# Mutating a minibinder against a Bacillales sigma factor

The target is a sigma-70 family RNA polymerase sigma factor from Bacillales, possibly a single domain of it. Sigma factors direct bacterial RNA polymerase to promoters.

Target sequence: MDLSQPRSENSNVLDTAELWLEDLMNEYGNALVNLVFTYVKDWGKAQEIVQDVFVTCYDHYENHKQITSYKAWVYRIAINRAKDATRTAWFRRVLVLNNFFSHIQSKQPSPEKLYENHESQSKLVQAVLSLPLKYREVVLLYYYEELSIKEISNVLNKNQNTIKSRLMRARESLRMILEGSDLNG

Starting 66-residue minibinder: MRRRRRLSRRELRRFIRRLSRRLGLNQRRFRRVERIALRILRESRGNPFSMKLILILLAIMYSEGR

This is the structural model for those sequences.
Amino acid sequence: MDLSQPRSENSNVLDTAELWLEDLMNEYGNALVNLVFTYVKDWGKAQEIVQDVFVTCYDHYENHKQITSYKAWVYRIAINRAKDATRTAWFRRVLVLNNFFSHIQSKQPSPEKLYENHESQSKLVQAVLSLPLKYREVVLLYYYEELSIKEISNVLNKNQNTIKSRLMRARESLRMILEGSDLNG
Amino acid sequence: MRRRRRLSRRELRRFIRRLSRRLGLNQRRFRRVERIALRILRESRGNPFSMKLILILLAIMYSEGR
């Protein structure tokens, strides 16, 4: 009797590809949703995109051993899909409407009464999200996702000097936006 | 007791130390950022995502010649 057959059938529930994908999802899932949210500014859409990212990862399992950095690879897929989503005509139309409602200042009561002690925090988060995309993404990849300059260069397909320059300008822009905001009170 | 996971003090200190290295904060600025960050954490109900963005902004504000 071959000892491998019963164990092979039992291990088909969690085969090598599925275990590999589970490890990726556990390692990167939450980080990717947060990252993609900074592009699409919609939590539900971000979750949908990240699900698609992991489906893509699973489809490429046969070549996974050729990957030198899983973090750079998965982040590149996620960022490309997030950027694609921001370019659809439907998404642009929704974003314009949301900006329009923001300018109206919610003539109706806003939920800010439920989170009045969070108004300063929302304003600070919006400062980051208001950056032009090319600056926003490098600040977030470097300081929030803690990628190295080399990893960001790989993920965005930009040379390291461009990444460094964008980081410098992003920091300058954030300081200017926060000029009227006193974090020290 | 707590309903939503928050950044712990240990996690916050660790994150600020990593920020400090990437921004080149001297020890004086690092301690100032840390002190302010702990005050914000004590008063905040924000999730870890929002809190980390605030800490990045705080560290950037104190990172270059003032």
């Amino acid at each position: 009797m071959d000892l491998s057959q019963p164990r092979s059938e039992n291990s088909n529930v969690l085969d090598t590809a599925e275990l590999w994908l589970e490890d990726l999802m556990n390692e990167y899932g939450n980080a990717l949703v947060n990252l993609v949210f900074t592009y699409v500014k919609d939590w539900g859409k971000a979750q949908e995109i990240v699900q698609d990212v992991f489906v893509t990862c699973y489809d490429h399992y046969e070549n996974h051993k050729q990957i030198t950095s899983y973090k750079a690879w998965v982040y590149r897929i996620a960022i490309n899909r997030a950027k694609d989503a921001t370019r659809t005509a439907w998404f642009r139309r929704v974003l314009v409407l949301n900006n329009f409602f923001s300018h109206i200042q919610s003539k109706q009561p806003s939920p800010e009464k439920l989170y009045e002690n969070h108004e300063s925090q929302s304003k600070l988060v919006q400062a980051v999200l208001s950056l032009p995309l090319k600056y926003r993404e490098v600040v977030l990849l470097y300081y929030y996702e803690e990628l190295s300059i080399k990893e960001i260069s790989n993920v965005l397909n930009k040379n390291q000097n461009t990444i460094k320059s964008r980081l410098m300008r992003a920091r300058e822009s954030l300081r200017m936006i926060l000029e009227g905001s006193d974090l020290n009170g | 007791m707590r309903r939503r996971r928050r950044l712990s003090r240990r996690e916050l200190r660790r994150f600020i130390r990593r920020l400090s290295r990437r921004l080149g904060l001297n020890q004086r600025r690092f301690r100032r950022v840390e002190r302010i960050a702990l005050r914000i954490l004590r008063e905040s109900r924000g999730n870890p995502f929002s809190m980390k963005l605030i800490l990045i902004l705080l560290a950037i504000m104190y990172s270059e010649g003032r």

The site was largely helical. It combined a hydrophobic surface including Leu124, Val125 and Leu178, an aromatic stretch from Tyr142 to Tyr144, and a patch around Phe37 and Trp43, with Glu146 and Arg175 providing charge. The binder met it mainly through helices 1 and 3.

All structures and changes in binding described here were computed, and none was confirmed by measurement. Each design was made from, and compared with, the best one so far, called the working design.

## Design 1: R18N/I54Q/L57W

R18N/I54Q/L57W left predicted binding about the same, and the starting sequence remained the working design. In helix 1, Asn18 replaced a salt bridge to the target's Glu146 with a hydrogen bond, while the binder's Arg14 took up a salt bridge there. In helix 3, Gln54 kept the target's Leu124 but lost Gln121, and bulky Trp57 traded Val128 and Leu174 for Leu183. The pose shifted, and gains and losses may have cancelled.

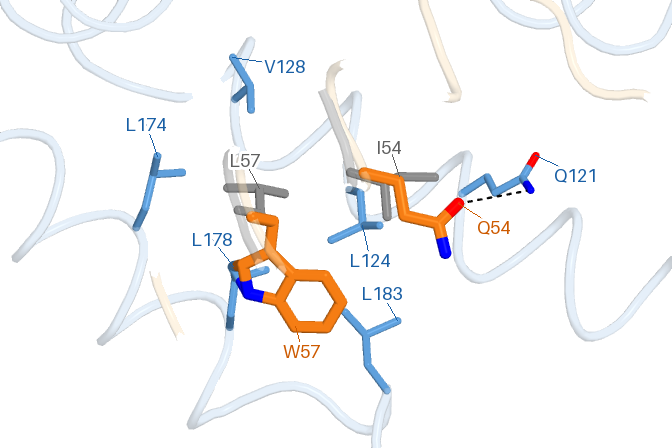
L57W and I54Q near the target's Gln121, Leu124 and Leu178, with old side chains gray, new ones orange and target residues blue. Dashes in these pictures mark polar contacts in a single prediction; some don't hold up in repeat predictions, and the text doesn't count them.

## Design 2: R18N/K52L/R66W

R18N/K52L/R66W was predicted to bind far worse. Asn18 behaved as before, Leu52 in helix 3 lay against the target's Tyr144 as lysine had, and terminal Trp66 only grazed Arg175 and Glu179. The binder shifted, losing its hydrogen bonds from Ile60 and Ser63 to Arg175 and the contact between its Leu57 and Leu178. Since R18N had been tolerated earlier, the other mutations were likelier causes, though neither was tested alone.

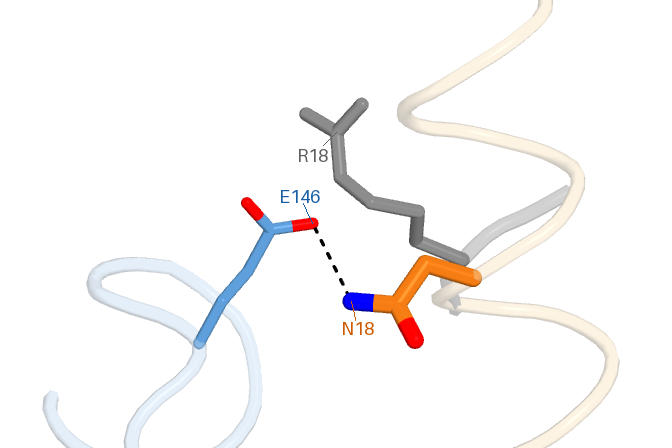
R18N beside the target's Glu146.

## Design 3: L58A

With L58A, the modelled interaction got weaker. Neither leucine nor alanine at this helix 3 position touched the target consistently, so contacts did not explain the result. Leucine may have supported the binder's own fold.

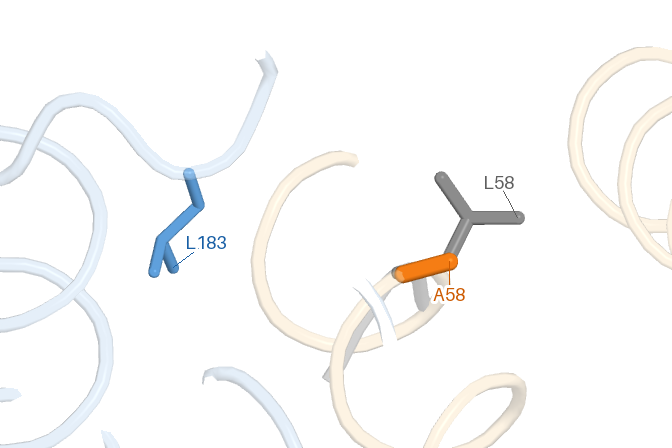
L58A with the target's Leu183.

## Design 4: R22Q/F49M/R66L

R22Q/F49M/R66L underperformed badly in silico, and no reliable pose emerged. Arg22 in helix 1 had hydrogen-bonded to the target backbone at Tyr142, Glu146 and Leu147. Phe49 in helix 3 had nestled among Asn34, Phe37, Thr38, Trp43 and Tyr144, whereas Arg66 had made no lasting contact. Glutamine lacks arginine's reach and charge, and methionine lacks a flat ring, so either loss could have mattered.

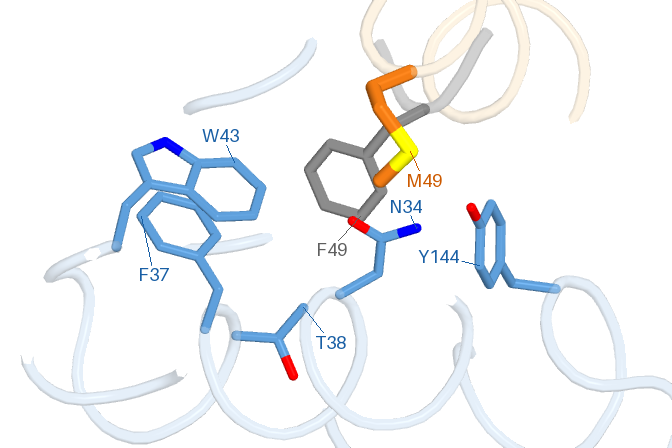
F49M laid onto the earlier pose, among the target's Asn34, Phe37, Thr38, Trp43 and Tyr144.

## Design 5: L58F

Predicted binding was weaker with L58F. The ring reached the target's Pro111, a contact leucine had lacked, but this brought no net benefit. With both alanine and phenylalanine faring worse, leucine's size and shape seemed to suit the position.

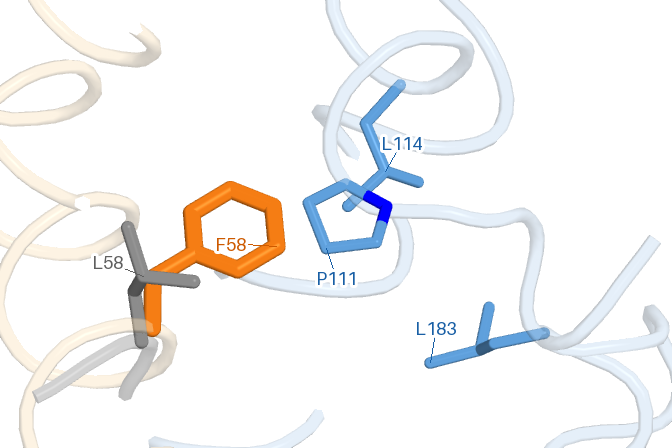
L58F near the target's Pro111, Leu114 and Leu183.

## Design 6: E43Q

E43Q was predicted to bind better and became the working design. The binder's Glu43, in helix 2, had no persistent target contact, and glutamine only brushed the target's Glu116. Removing a negative charge near that glutamate may have eased repulsion while preserving side-chain shape.

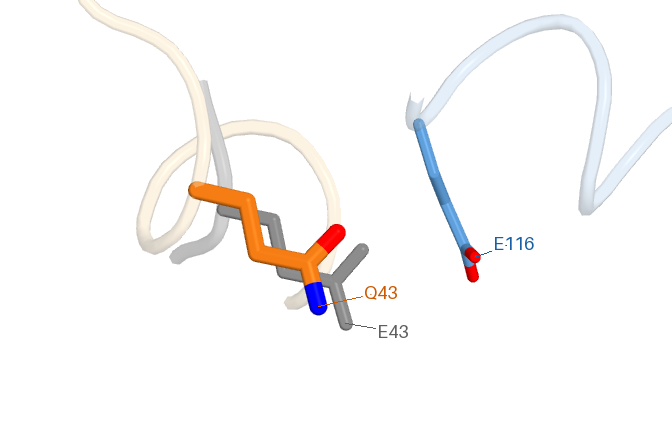
E43Q beside the target's Glu116.

## Design 7: L19I/L58V/S63M

Adding L19I/L58V/S63M made the modelled interaction much weaker. In helix 1, Leu19 had rested against the target's Tyr143, which isoleucine scarcely reached. Val58 stayed clear of the target. In the tail, Met63 leaned on Arg171 but could not replace serine's hydrogen bond to Arg175. The pose moved, and the backbone of the binder's Ile60 also lost its bond to Arg175. Any of the mutations could have contributed.

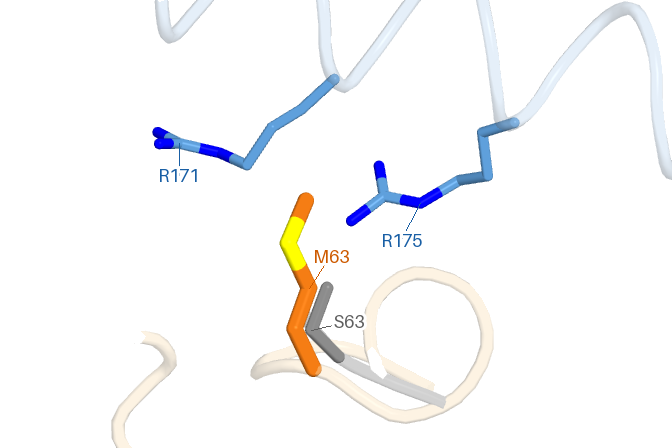
S63M near the target's Arg171 and Arg175.

## Design 8: R32N/I36K/I60V

R32N/I36K/I60V was predicted to bind far worse, and in a different pose. Helix 2 positions 32 and 36 had been away from the target. Now Asn32 skimmed Asn30 and Tyr144, while Lys36 hydrogen-bonded to the Tyr144 backbone and formed a salt bridge with Glu145. In helix 3, Ile60 had lain against the target's Arg171 and Arg175, but the shorter valine made only glancing contact with Val125 and Val128. The new polar contacts apparently did not compensate for the lost arrangement.

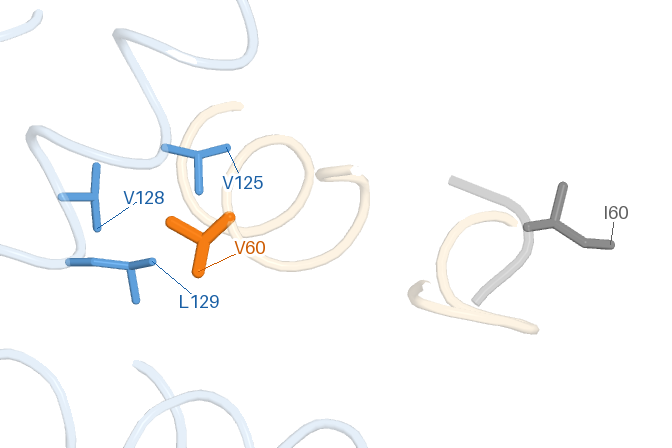
I60V near the target's Val125, Val128 and Leu129, with the old binder laid onto the new pose.

## Design 9: R2P/F15Y/L57A

R2P/F15Y/L57A outperformed the working design in silico and replaced it, retaining E43Q. Near the N-terminus, Pro2 settled against the target's Trp43, where arginine had made no stable contact. In helix 1, Phe15 had only grazed Tyr143 and Glu146, whereas tyrosine, with its added hydroxyl, hydrogen-bonded to the Tyr143 backbone.

Ala57 kept Leu124 but gave up Val128, Leu174 and Leu178. Meanwhile, the binder's Ile40, Leu58 and Ile60 gained packing against the target's Gln121, Leu124 and Tyr143, respectively. A smaller residue may have let its neighbours settle closer, but no mutation here could be credited individually.

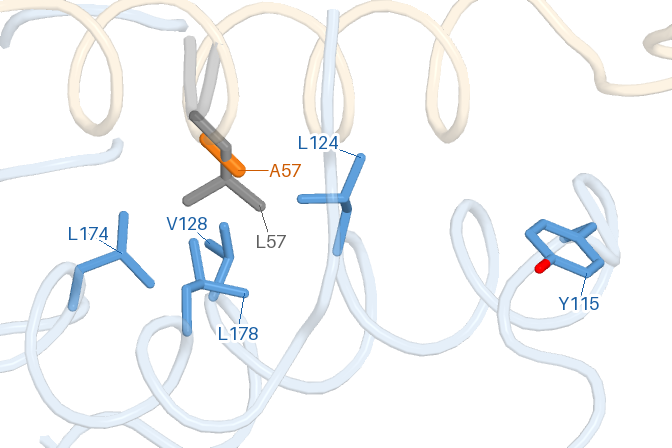
L57A near the target's Tyr115, Leu124, Val128, Leu174 and Leu178.

## Design 10: I56S

I56S made predicted binding far weaker, leaving no dependable pose. Ile56 in helix 3 had pressed against the target's Tyr143 and Tyr144. Small, polar serine probably could not cover those rings, which suggested that this contact was a hydrophobic anchor.

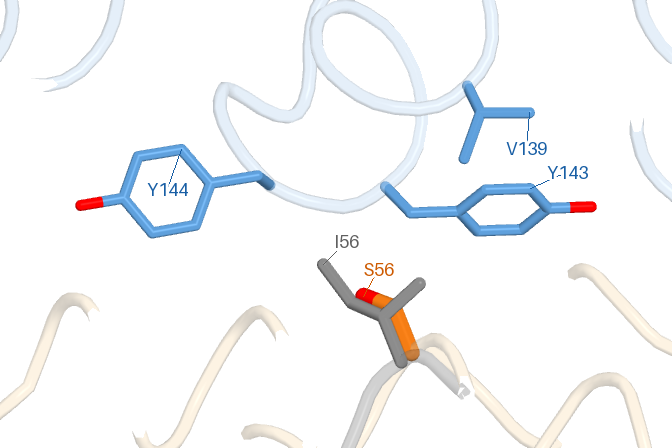
I56S near the target's Val139, Tyr143 and Tyr144.

## Design 11: M61L

The modelled interaction was essentially unchanged by M61L, which was not kept. At the end of helix 3, methionine had touched the target's Leu178 and Leu183, while the shorter leucine held only Leu178. The Leu183 contact therefore seemed dispensable.

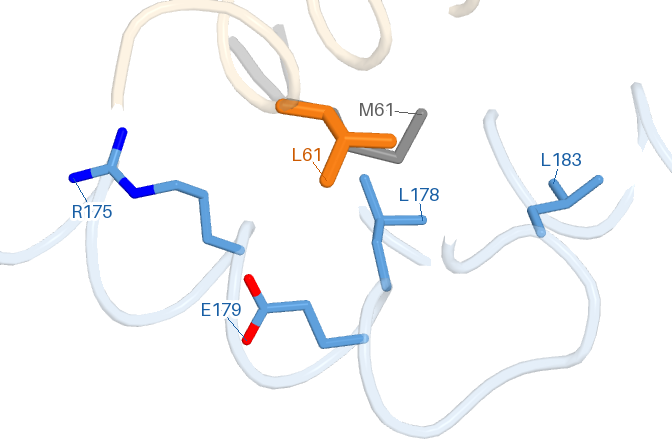
M61L near the target's Arg175, Leu178, Glu179 and Leu183.

## Design 12: L58S

L58S underperformed by a wide margin in silico. In the working design, Leu58 now sat against the target's Leu124, which serine hardly reached. The pose shifted, and the binder's Met61 lost Leu183. Together with the earlier substitutions, this suggested that leucine helped seat helix 3, beyond making a direct contact.

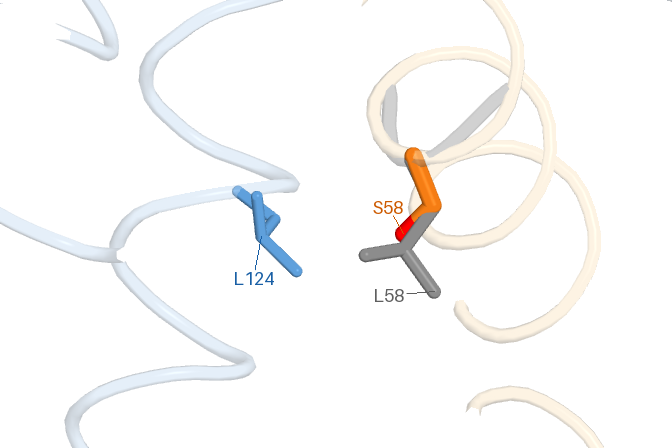
L58S beside the target's Leu124.

## Design 13: R32E

R32E was predicted to bind about as well as the working design, which stayed in place. Neither side chain at this helix 2 position engaged the target consistently, probably explaining why a charge reversal mattered so little.

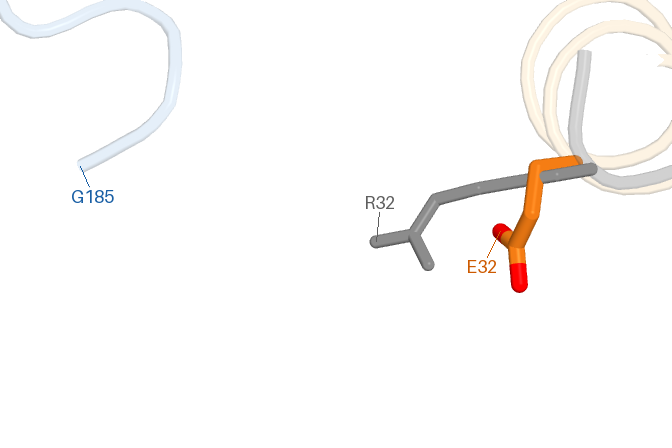
R32E with the target's Gly185.

## Design 14: R32E/I54V/M61L

Combining R32E/I54V/M61L also left predicted binding level, and the mutations were not adopted. Glu32 and Leu61 behaved as they had alone. Val54 kept the target's Gln121 and Leu124 but lost Val125, and the binder's Leu58 slipped off Leu124. Modest trimming of these hydrophobic contacts appeared tolerable.

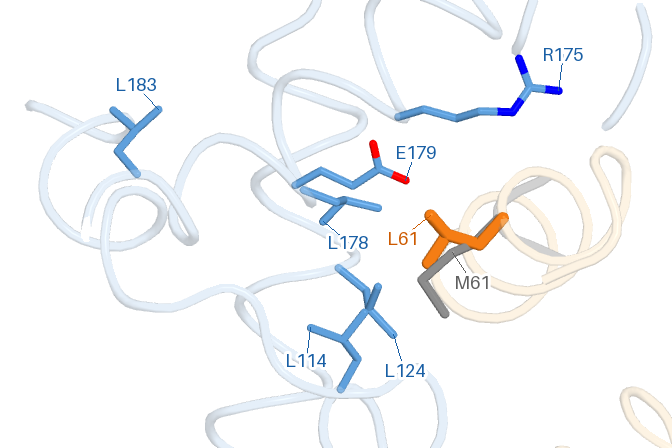
M61L near the target's Leu124, Arg175, Leu178 and Leu183.

## Design 15: R18E

R18E made little difference in silico and was not retained. It replaced a salt bridge to the target's Glu146 with a close pairing of negative charges. However, the binder's Arg14 again bridged to Glu146, and its Lys52 gained a hydrogen bond to the Tyr144 backbone. These contacts may have offset the repulsion.

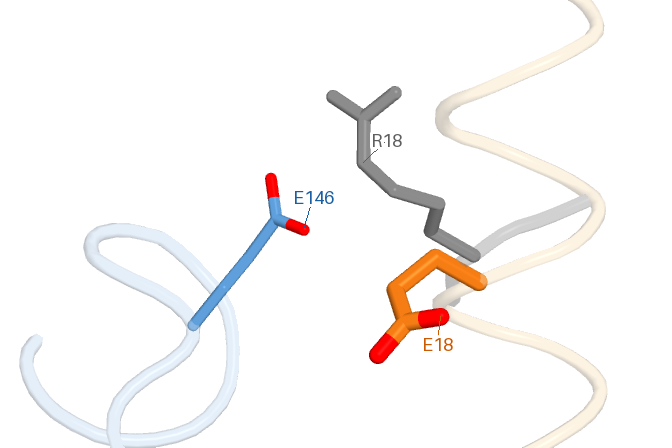
R18E beside the target's Glu146.

## The resulting binder

The best overall was design 9, carrying R2P/F15Y/E43Q/L57A. It had a confidently modelled interface and was predicted to bind far better than the starting design.

Its sequence: MPRRRRLSRRELRRYIRRLSRRLGLNQRRFRRVERIALRILRQSRGNPFSMKLILIALAIMYSEGR

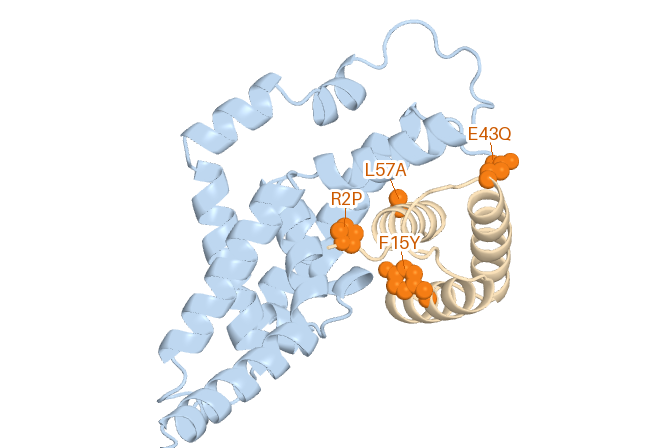
The whole final complex, with the target pale blue, the binder pale orange and side chains that differ from the start as orange spheres.

## What this target wants from a binder

The predictions favor a hydrophobic face on helix 3, with Ile56 against the target's Tyr143 and Tyr144, and leucine at position 58 beside Leu124. Serine at either position had a large predicted cost. They also favor keeping the binder's aromatic Phe49 in the Phe37 and Trp43 patch, Leu19 and Ile60 against Tyr143, and Arg22 and Ser63 for hydrogen bonds to the target's backbone and Arg175, respectively. Those residues were changed only in combinations, so their individual importance is less certain.

At binder position 43, neutral glutamine is favored over glutamate. Pro2, Tyr15 and a small residue at 57 are favored as a set, while positions 18, 32, 54 and 61 allow some variation. The predictions argue against making the hydrophobic anchors small and polar, or gaining new contacts at the expense of the pose that holds helix 3 against the target.